The target is a zinc-dependent protease from Enterobacteriaceae that contains TPR repeats, and the sequence used here may be just one of its domains. The site is a mostly helical surface, where leucines and aromatic side chains surround a pair of aspartates.

Target sequence: MGSNNYDLARKTLQPLLSADPQNAWYLDLATDIDLGQKKTADAINRLKNAREIRTNPVLQLNLANAYLQGGQAAEAAQILNRYTFSYKDDSNGWDSAGAG

The binder is an antibody Fv, with residues numbered sequentially along each chain.

Starting design: VH: QVQLVQSGAEVKKPGASVKVSCKASGYTFTFYSISWVRQAPGQGIEWMGWIYPNNGETNYAQKVQGRVTMTTDRSTSTAYMDLRSLRSDDTAVYYCAREKHPFVVGTPLSSSLDVWGQGTTVTVSS VL: DVVMTQSPLSLPVTLGQPASISCRSSQSPLEVLELLAINWFQQRPGQSPRRLIYKLFLQDSGVPDRFSGSGSGTDFTLKISRVEAEDVGFYYCMQNFDEVLTFGGGTKVEIK

Structure prediction before any mutation:
């Protein structure tokens, strides 16, 4: 990503995030900017402290990707595997309701 | 590498059905929705709908509502698009592409269509 | 329903010169957040579309710096600062805010 585009993105985000610091859309944009600028630790810290981190799958995916970029594969796997494992445990209910 | 690989070309008669597959690899399948789009010869891109493998939720474009069914098989990380009652104007290249699913609570929207399949040509002719 | 209108439909360009493609939404965004639902795609001859720009102005991975997106209100622009031969093909804007994905009609970029 060109450095010019990151600067413009952060300038646009700054007033939005200031007005609504827990807005999931703004946090999603902040993650993209931070990871694009290789500010991986900043992304992880912001996402770990997000109000919706435990309930918002988009923010959870963003945190897992940030962990991967930062070389923290075990932390990323905990997020990704928990979600995959949970759905496999529940799949019998869906399969028993219908084919396919 | 993140990859979407689609099934091969299909030739169908009007009134038939077609089912196109899209096998995903290189990422956690249940975190991303799969959108289906099509492109008729010499035309632009038309969105058909999306499916979220996490919970099976779908949203279909109005033009194909009632004729399309989108499904997934999470055990094989494969999405399917079944289009019924085919007409000659359904002739197109059909693409699958992934997106982070919009989270309904608080309407969070994430990046769309960052990875595309190679396309599946469906020809409907008498 | 949102309609995305692109112009021009055909854009002949000279190698090394700038190029600009416009996209207009039929509905004004209610908030700045809705502007971030604007994306741009490139489709080279015989290939699948690929994403160039998302969230109005963020370049996708591997996209050359010569591509940039901008916009405000209902008017959006994709710019190529110096056109290269591999930039030939179709370009589409797309809006994905209303739970549906709406593409513009496309712009064909070709070398003069």
């Amino acid at each position: 990503m060109g450095s010019n585009n990151y600067d413009l993105a952060r300038k646009t985000l700054q007033p939005l995030l200031s007005a609504d610091p827990q807005n999931a859309w703004y946090l999603d944009l902040a993650t993209d900017i931070d990871l694009g600028q290789k500010k991986t630790a900043d992304a992880i810290n912001r996402l770990k402290n997000a109000r919706e981190i435990r309930t918002n799958p988009v923010l959870q995916l963003n945190l897992a990707n940030a962990y991967l970029q930062g070389g923290q594969a075990a932390e990323a796997a905990q997020i990704l595997n928990r979600y995959t494992f949970s759905y496999k445990d529940d799949s019998n209910g869906w399969d028993s309701a219908g084919a396919g | 590498q993140v990859q979407l690989v689609q099934s091969g070309a299909e030739v169908k008669k009007p009134g038939a059905s077609v089912k196109v597959s899209c096998k995903a690899s290189g990422y956690t399948f249940t975190f991303y929705s799969i959108s289906w789009v099509r492109q008729a010869p010499g035309q632009g891109i038309e969105w058909m709908g999306w499916i979220y493998p996490n919970n099976g939720e779908t949203n279909y474009a109005q033009k194909v509502q009632g004729r399309v069914t989108m499904t997934t098989d999470r055990s094989t990380s494969t999405a399917y698009m079944d289009l019924r009652s085919l007409r000659s104007d359904d002739t197109a290249v059909y693409y699958c592409a992934r997106e982070k699913h919009p989270f309904v609570v608080g309407t969070p929207l994430s990046s769309s269509l960052d990875v595309w399949g190679q396309g599946t040509t469906v020809t409907v002719s008498s | 329903d949102v309609v995305m209108t692109q112009s021009p439909l055909s854009l002949p360009v000279t190698l090394g010169q700038p190029a600009s493609i416009s996209c207009r939404s039929s509905q004004s965004p209610l908030e700045v957040l809705e502007l971030l639902a604007i994306n741009w795609f490139q489709q080279r001859p015989g290939q699948s579309p690929r994403r160039l720009i998302y969230k109005l102005f963020l370049q996708d991975s591997g996209v050359p710096d010569r591509f940039s997106g901008s916009g405000s209100g209902t008017d959006f622009t994709l710019k190529i600062s110096r056109v290269e031969a591999e930039d030939v093909g179709f370009y589409y804007c797309m809006q994905n805010f209303d739970e549906v994905l709406t593409f513009g009609g496309g712009t064909k970029v070709e070398i003069k």

At the outset, the heavy chain covers target Leu61, Leu80 and Tyr83, while the light chain lies across Ala9, Thr12, Leu16, Tyr26 and Leu29. Both chains reach Trp25, and lysines meet the acidic Asp28 and Asp32. Every structure and outcome below comes from prediction, with nothing measured at the bench. Each mutant is built on, and compared with, the best design so far.

## Mutant 1

Heavy-chain T28D and L109M, together with light-chain L58H, are predicted to diminish binding sharply. Heavy-chain Thr28 and Leu109 only graze target Leu80 and Trp25, respectively, whereas light-chain Leu58 in CDR-L2 rests against target Leu29. A polar histidine may suit that oily patch poorly. However, the mutant has no reliable placement on the target, and no single substitution can be blamed. The starting design stays.

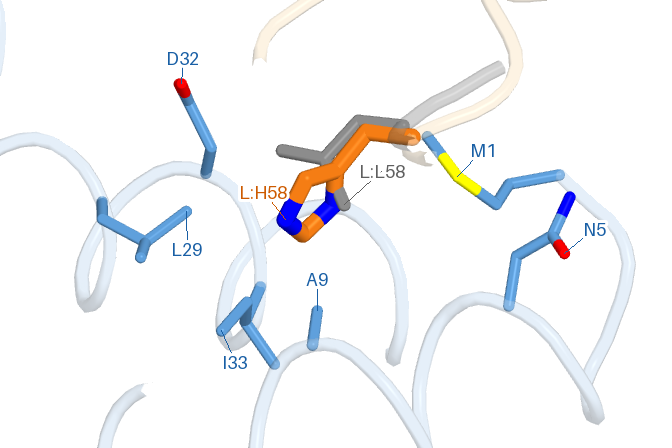
Light-chain L58H overlaid on the earlier pose near target Leu29, Asp32 and Ile33, with the old side chain gray, the new one orange and target residues blue. The close-ups each come from a single predicted structure, whose polar contacts are dashed; the text counts only contacts that most of the models share.

## Mutant 2

With heavy-chain Y52V and light-chain L58S, the modelled interaction gets much weaker, and no dependable complex emerges. Valine removes a CDR-H2 aromatic ring that brushes target Pro57. Serine replaces the leucine beside target Leu29 with a small hydroxyl-bearing side chain. Lost nonpolar surface is a plausible cause at either position, and both substitutions are dropped.

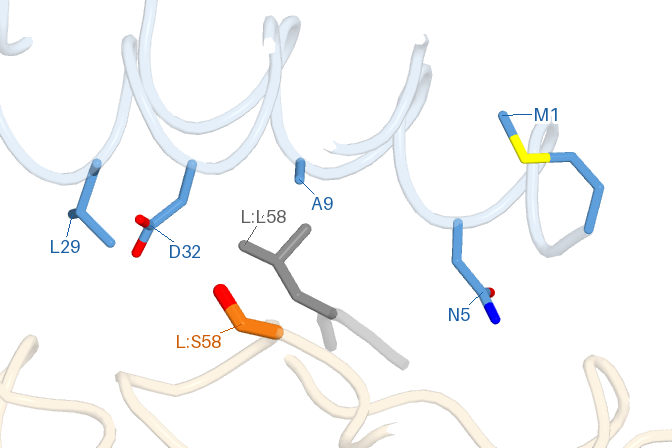
Light-chain L58S with target Ala9, Leu29 and Asp32.

## Mutant 3

The combination of heavy-chain N55I and K100F with light-chain L33F underperforms in silico and is set aside. Heavy-chain Lys100 in CDR-H3 forms a salt bridge with target Asp28, hydrogen-bonds to Asn62 and leans on Leu61. Phenylalanine could supply only the nonpolar part of this. Heavy-chain Asn55 lies at the fringe, near target Tyr87 and Trp94, while light-chain Leu33 touches Trp25 and Tyr26. The mutant's pose is too uncertain to show what the replacements do.

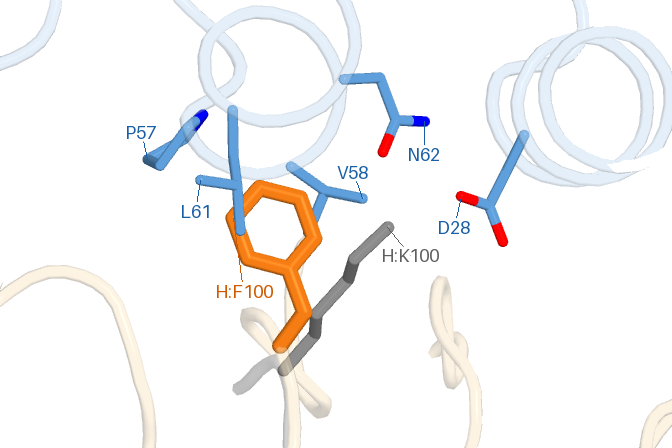
Heavy-chain K100F overlaid on the earlier pose, with target Asp28, Leu61 and Asn62.

## Mutant 4

Pairing light-chain L33F with Q59T gives a predicted gain, and this becomes the best design so far. In CDR-L1, Phe33 keeps the leucine's contacts with target Trp25 and Tyr26 and extends to Asn23, as a broader ring might. In CDR-L2, Gln59 lay against target Met1 and Asn5, but the shorter threonine only skims Asn5.

The binder repositions, bringing light-chain Lys55 onto target Leu29 and taking heavy-chain Phe103 off Asn56. The credit belongs to the pair, though L33F is evidently compatible with improvement, which points to the heavy-chain substitutions as the trouble in mutant 3.

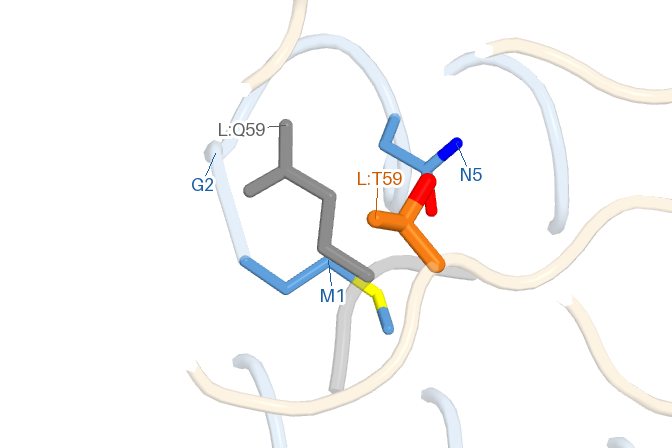
Light-chain Q59T beside target Met1, Gly2 and Asn5.

## Mutant 5

Heavy-chain K100G with light-chain L36Q and L58T produces a large predicted loss and is discarded. Light-chain Leu36 nestles among target Trp25, Tyr26 and Leu29, and Leu58 also touches Leu29, so both replacements bring polar groups to a hydrophobic patch. Heavy-chain Lys100 now makes only glancing contact with target Asp32 and Leu61, but glycine removes its charge and may loosen the loop. With no trustworthy pose, these possibilities cannot be separated.

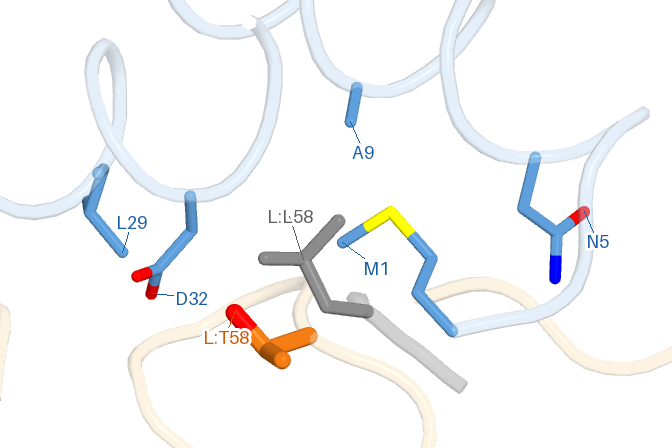
Light-chain L58T with target Ala9, Leu29 and Asp32.

## Mutant 6

A mutant carrying heavy-chain F31R and Y32L in CDR-H1 is predicted to bind far more weakly, and the model cannot place it with confidence. Phe31 sits against target Leu61, Leu80 and Tyr83, with Tyr32 alongside on Leu61. Arginine would bring a charge into this nonpolar cluster, while leucine gives up tyrosine's ring and hydroxyl. Either could be costly, and neither is kept.

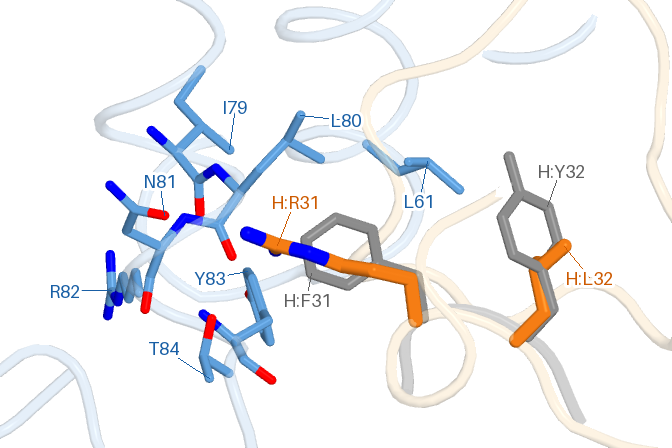
Heavy-chain F31R and Y32L overlaid on the earlier pose, with target Leu61, Leu80 and Tyr83.

## Mutant 7

Heavy-chain N55S and V104G plus light-chain L36F are predicted to boost binding, and all three are carried forward. Light-chain Phe36 retains target Trp25 and Leu29 and trades Tyr26 for Thr12, keeping the patch hydrophobic. Heavy-chain position 55 has no lasting target contact before or after, and Gly104 gives up valine's faint touch on Pro57.

The binding geometry changes, and light-chain Leu58 leaves target Leu29. The new ring may help, but so might a more flexible CDR-H3.

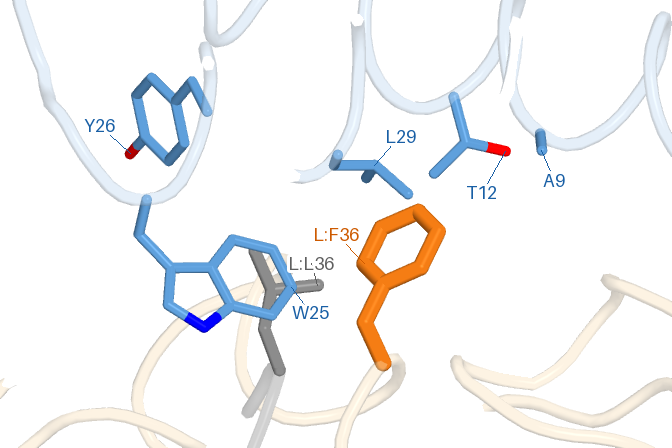
Light-chain L36F among target Thr12, Trp25, Tyr26 and Leu29.

## Mutant 8

After heavy-chain N54G and light-chain L35Y, the modelled interaction is much weaker, so mutant 7 remains the best design so far. Heavy-chain Asn54 only brushes target Tyr83, and neither its replacement nor either residue at light-chain position 35 steadily engages the target.

These local contacts explain little, but the binder settles differently. Heavy-chain Tyr32 leaves target Leu61, Tyr52 loses its hydrogen bond to Tyr83, and Phe103 exchanges Ala24 for Pro57. The substitutions may act indirectly, through loop shape.

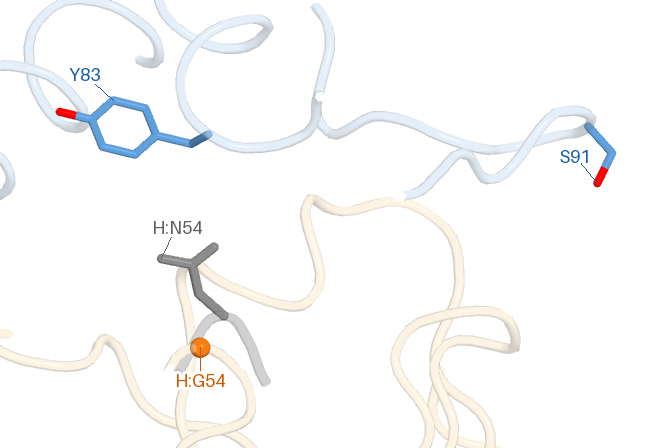
Heavy-chain N54G near target Tyr83 and Ser91.

## Mutant 9

Heavy-chain S110I and light-chain F33I leave predicted binding essentially unchanged and are not adopted. Ser110 in CDR-H3 hydrogen-bonds to target Asp28 and touches Val58. Isoleucine reaches both but cannot make that bond, and heavy-chain Phe103 also loses contact with Asp28. Light-chain Ile33 covers target Trp25 and Tyr26 as phenylalanine did, suggesting that this position needs no ring.

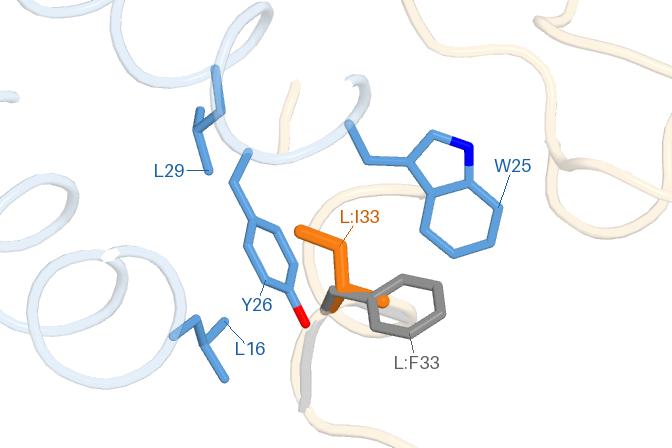
Light-chain F33I beside target Trp25 and Tyr26.

## Mutant 10

Combining heavy-chain F29V and P108L with light-chain Y54H brings a steep predicted loss, and the mutant goes no further. Heavy-chain Val29 gains a contact with target Tyr87 that phenylalanine lacked, and Leu108 touches Trp25 as proline did. Light-chain framework position 54 stays marginally in reach of target Asp32.

The losses appear elsewhere as the binder moves. Heavy-chain Phe31 and Phe103 pick up target Pro57, but Phe103 leaves Ala24 and Trp25, and Tyr52 no longer hydrogen-bonds to Tyr83. The original phenylalanine and rigid proline may help hold their loops in shape.

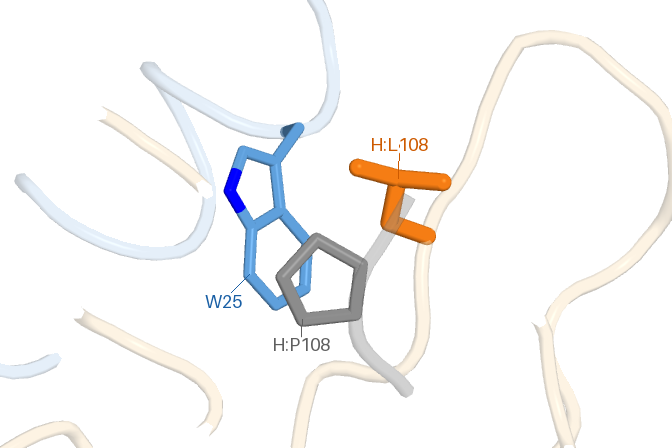
Heavy-chain P108L beside target Trp25, with the old binder overlaid on the new pose.

## Mutant 11

Heavy-chain F103I with light-chain L58E underperforms badly in silico, yields no credible pose and is dropped. Phe103 in CDR-H3 spans target Ala24, Trp25, Asp28, Asn56 and Val58, a reach that branched isoleucine may not match. Light-chain Leu58 now rests on target Tyr6, and glutamate would put a negative charge there, not far from the site's aspartates. Either change could account for the result.

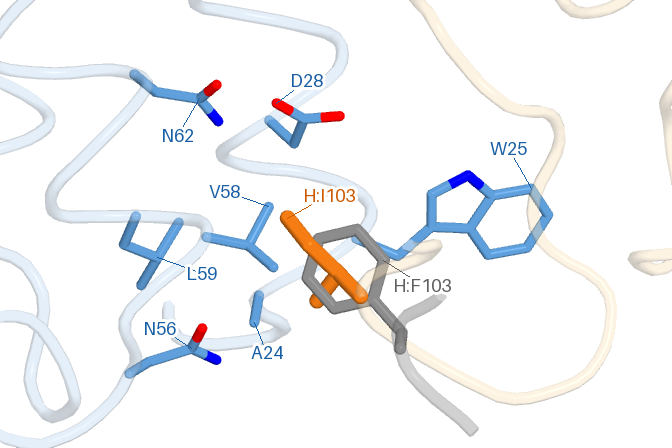
Heavy-chain F103I among target Ala24, Trp25, Asp28, Asn56 and Val58.

## Mutant 12

With heavy-chain F31I and light-chain F57I, the modelled interaction holds about level, and mutant 7 stays. Heavy-chain Ile31 keeps target Leu61 and Tyr83 but loses Leu80. Light-chain Ile57 preserves phenylalanine's contacts with target Leu8 and Ala9.

Heavy-chain Thr28 and Asn54 close in on target Tyr83, and Thr30 hydrogen-bonds to its backbone. Meanwhile, hydrogen bonds from heavy-chain Tyr52 to Tyr83 and from the light-chain Thr59 backbone to Tyr6 disappear. These changes may offset each other, with nonpolar character mattering more than aromaticity at the substituted positions.

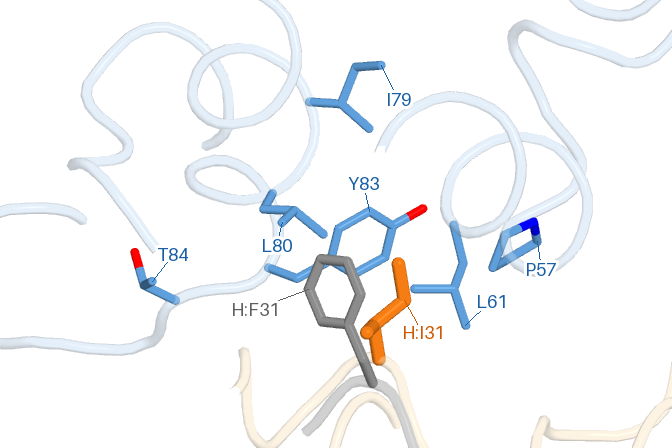
Heavy-chain F31I with target Leu61, Leu80 and Tyr83.

## Mutant 13

Heavy-chain T30H and light-chain F36L give a mutant that is predicted to bind more tightly, making it the best design so far. Thr30 in CDR-H1 only skirted target Tyr83 and Thr84, whereas the longer histidine hydrogen-bonds to Thr84. Light-chain position 36 returns to its original leucine, keeping target Trp25 but releasing Thr12 and Leu29.

In the adjusted pose, heavy-chain Tyr32 gains a hydrogen bond to target Asn65. Light-chain Leu30 reaches Trp25 and Leu35 reaches Thr12, while Phe33 leaves Tyr26. The new hydrogen bonds plausibly contribute, although neither substitution is tested alone.

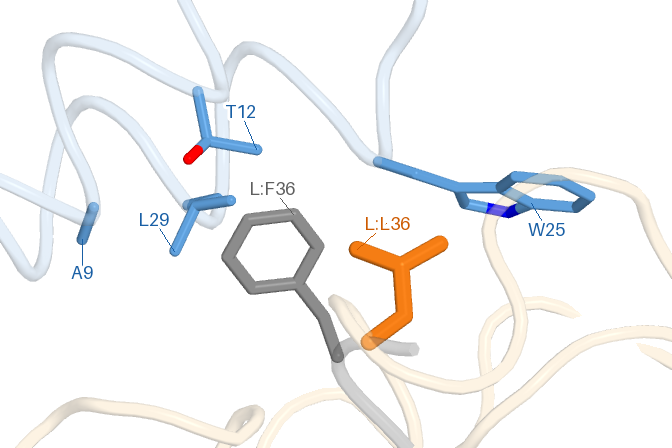
Light-chain F36L with target Thr12, Trp25 and Leu29.

## Mutant 14

Heavy-chain H101P and light-chain L35Y are predicted to diminish binding and are not retained. Pro101 in CDR-H3 makes firmer contact with target Val58 than histidine did. Light-chain Leu35, however, lay against target Thr12 and Leu29, and tyrosine holds neither.

The binder shifts, and target Trp25 gains light-chain Phe33 and Lys55 but loses light-chain Leu30 and heavy-chain Thr107. Heavy-chain Ser110 also leaves Val58. As in mutant 8, the bulky tyrosine finds no stable partner and may disturb CDR-L1, though proline could also reshape CDR-H3.

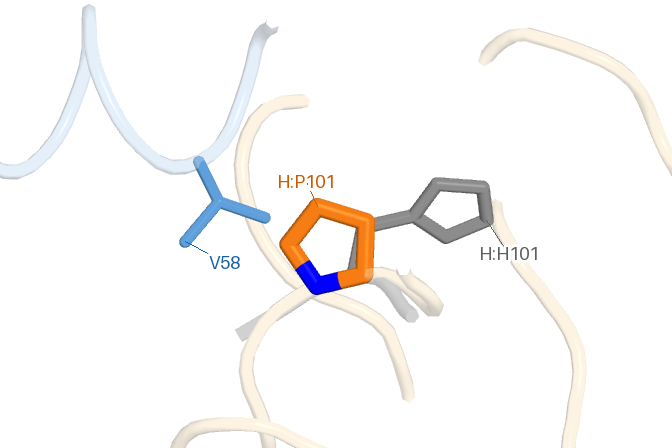
Heavy-chain H101P beside target Val58.

## Mutant 15

Under heavy-chain Y32F and light-chain Y54H, the modelled interaction gets far weaker, and both are discarded. Heavy-chain Tyr32 touches target Leu61 and hydrogen-bonds to Asn65; phenylalanine, lacking the hydroxyl, keeps neither contact. Light-chain Tyr54 lies against target Asp32, which the smaller histidine scarcely reaches.

As the pose changes, light-chain Phe33 and Leu36 gain contacts around target Trp25 and Tyr26. But heavy-chain His30 loses its bond to Thr84, and Phe103 leaves Trp25 and Asp28. Either tyrosine may help keep the interface aligned.

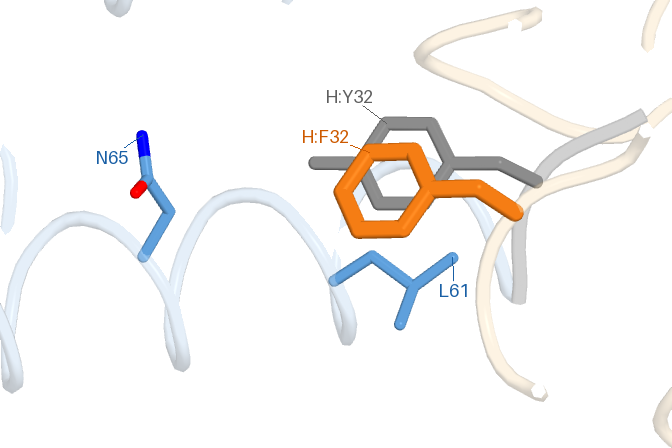
Heavy-chain Y32F with target Leu61 and Asn65.

## The resulting design

Mutant 13 is the overall best, with a confidently modelled interface and a large predicted gain over the start. It carries heavy-chain T30H, N55S and V104G and light-chain L33F and Q59T.

Final design: VH: QVQLVQSGAEVKKPGASVKVSCKASGYTFHFYSISWVRQAPGQGIEWMGWIYPNSGETNYAQKVQGRVTMTTDRSTSTAYMDLRSLRSDDTAVYYCAREKHPFGVGTPLSSSLDVWGQGTTVTVSS VL: DVVMTQSPLSLPVTLGQPASISCRSSQSPLEVFELLAINWFQQRPGQSPRRLIYKLFLTDSGVPDRFSGSGSGTDFTLKISRVEAEDVGFYYCMQNFDEVLTFGGGTKVEIK

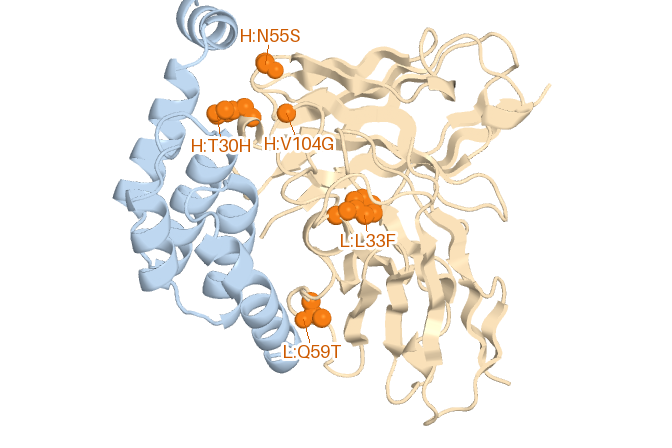
The whole final complex, with the target pale blue, the binder pale orange and side chains that differ from the start shown as orange spheres.

## What this target wants

The predictions favor broad nonpolar coverage. Heavy-chain Phe103 and Pro108 and light-chain Leu30 and Leu36 gather around target Trp25. Light-chain Leu35 covers Thr12 and Leu29, and Leu58 meets Tyr6 and Ile33. Heavy-chain position 31, facing target Leu61 and Tyr83, and light-chain position 57, facing Leu8 and Ala9, appear to accept either phenylalanine or isoleucine.

They also favor well-placed polar groups. Light-chain Lys55 forms salt bridges with target Asp28 and Asp32. Heavy-chain His30, Tyr32, Tyr52 and Lys100 hydrogen-bond to target Thr84, Asn65, Tyr83 and Asn62, respectively.

Because substitutions always come in groups, the warnings are inferences. The predictions argue against polar or charged residues at light-chain positions 36 and 58, tyrosine at light-chain 35, histidine at light-chain 54 and arginine at heavy-chain 31. They likewise disfavor replacing heavy-chain Tyr32, Lys100 or Phe103, and gaining a local contact at the cost of the wider fit.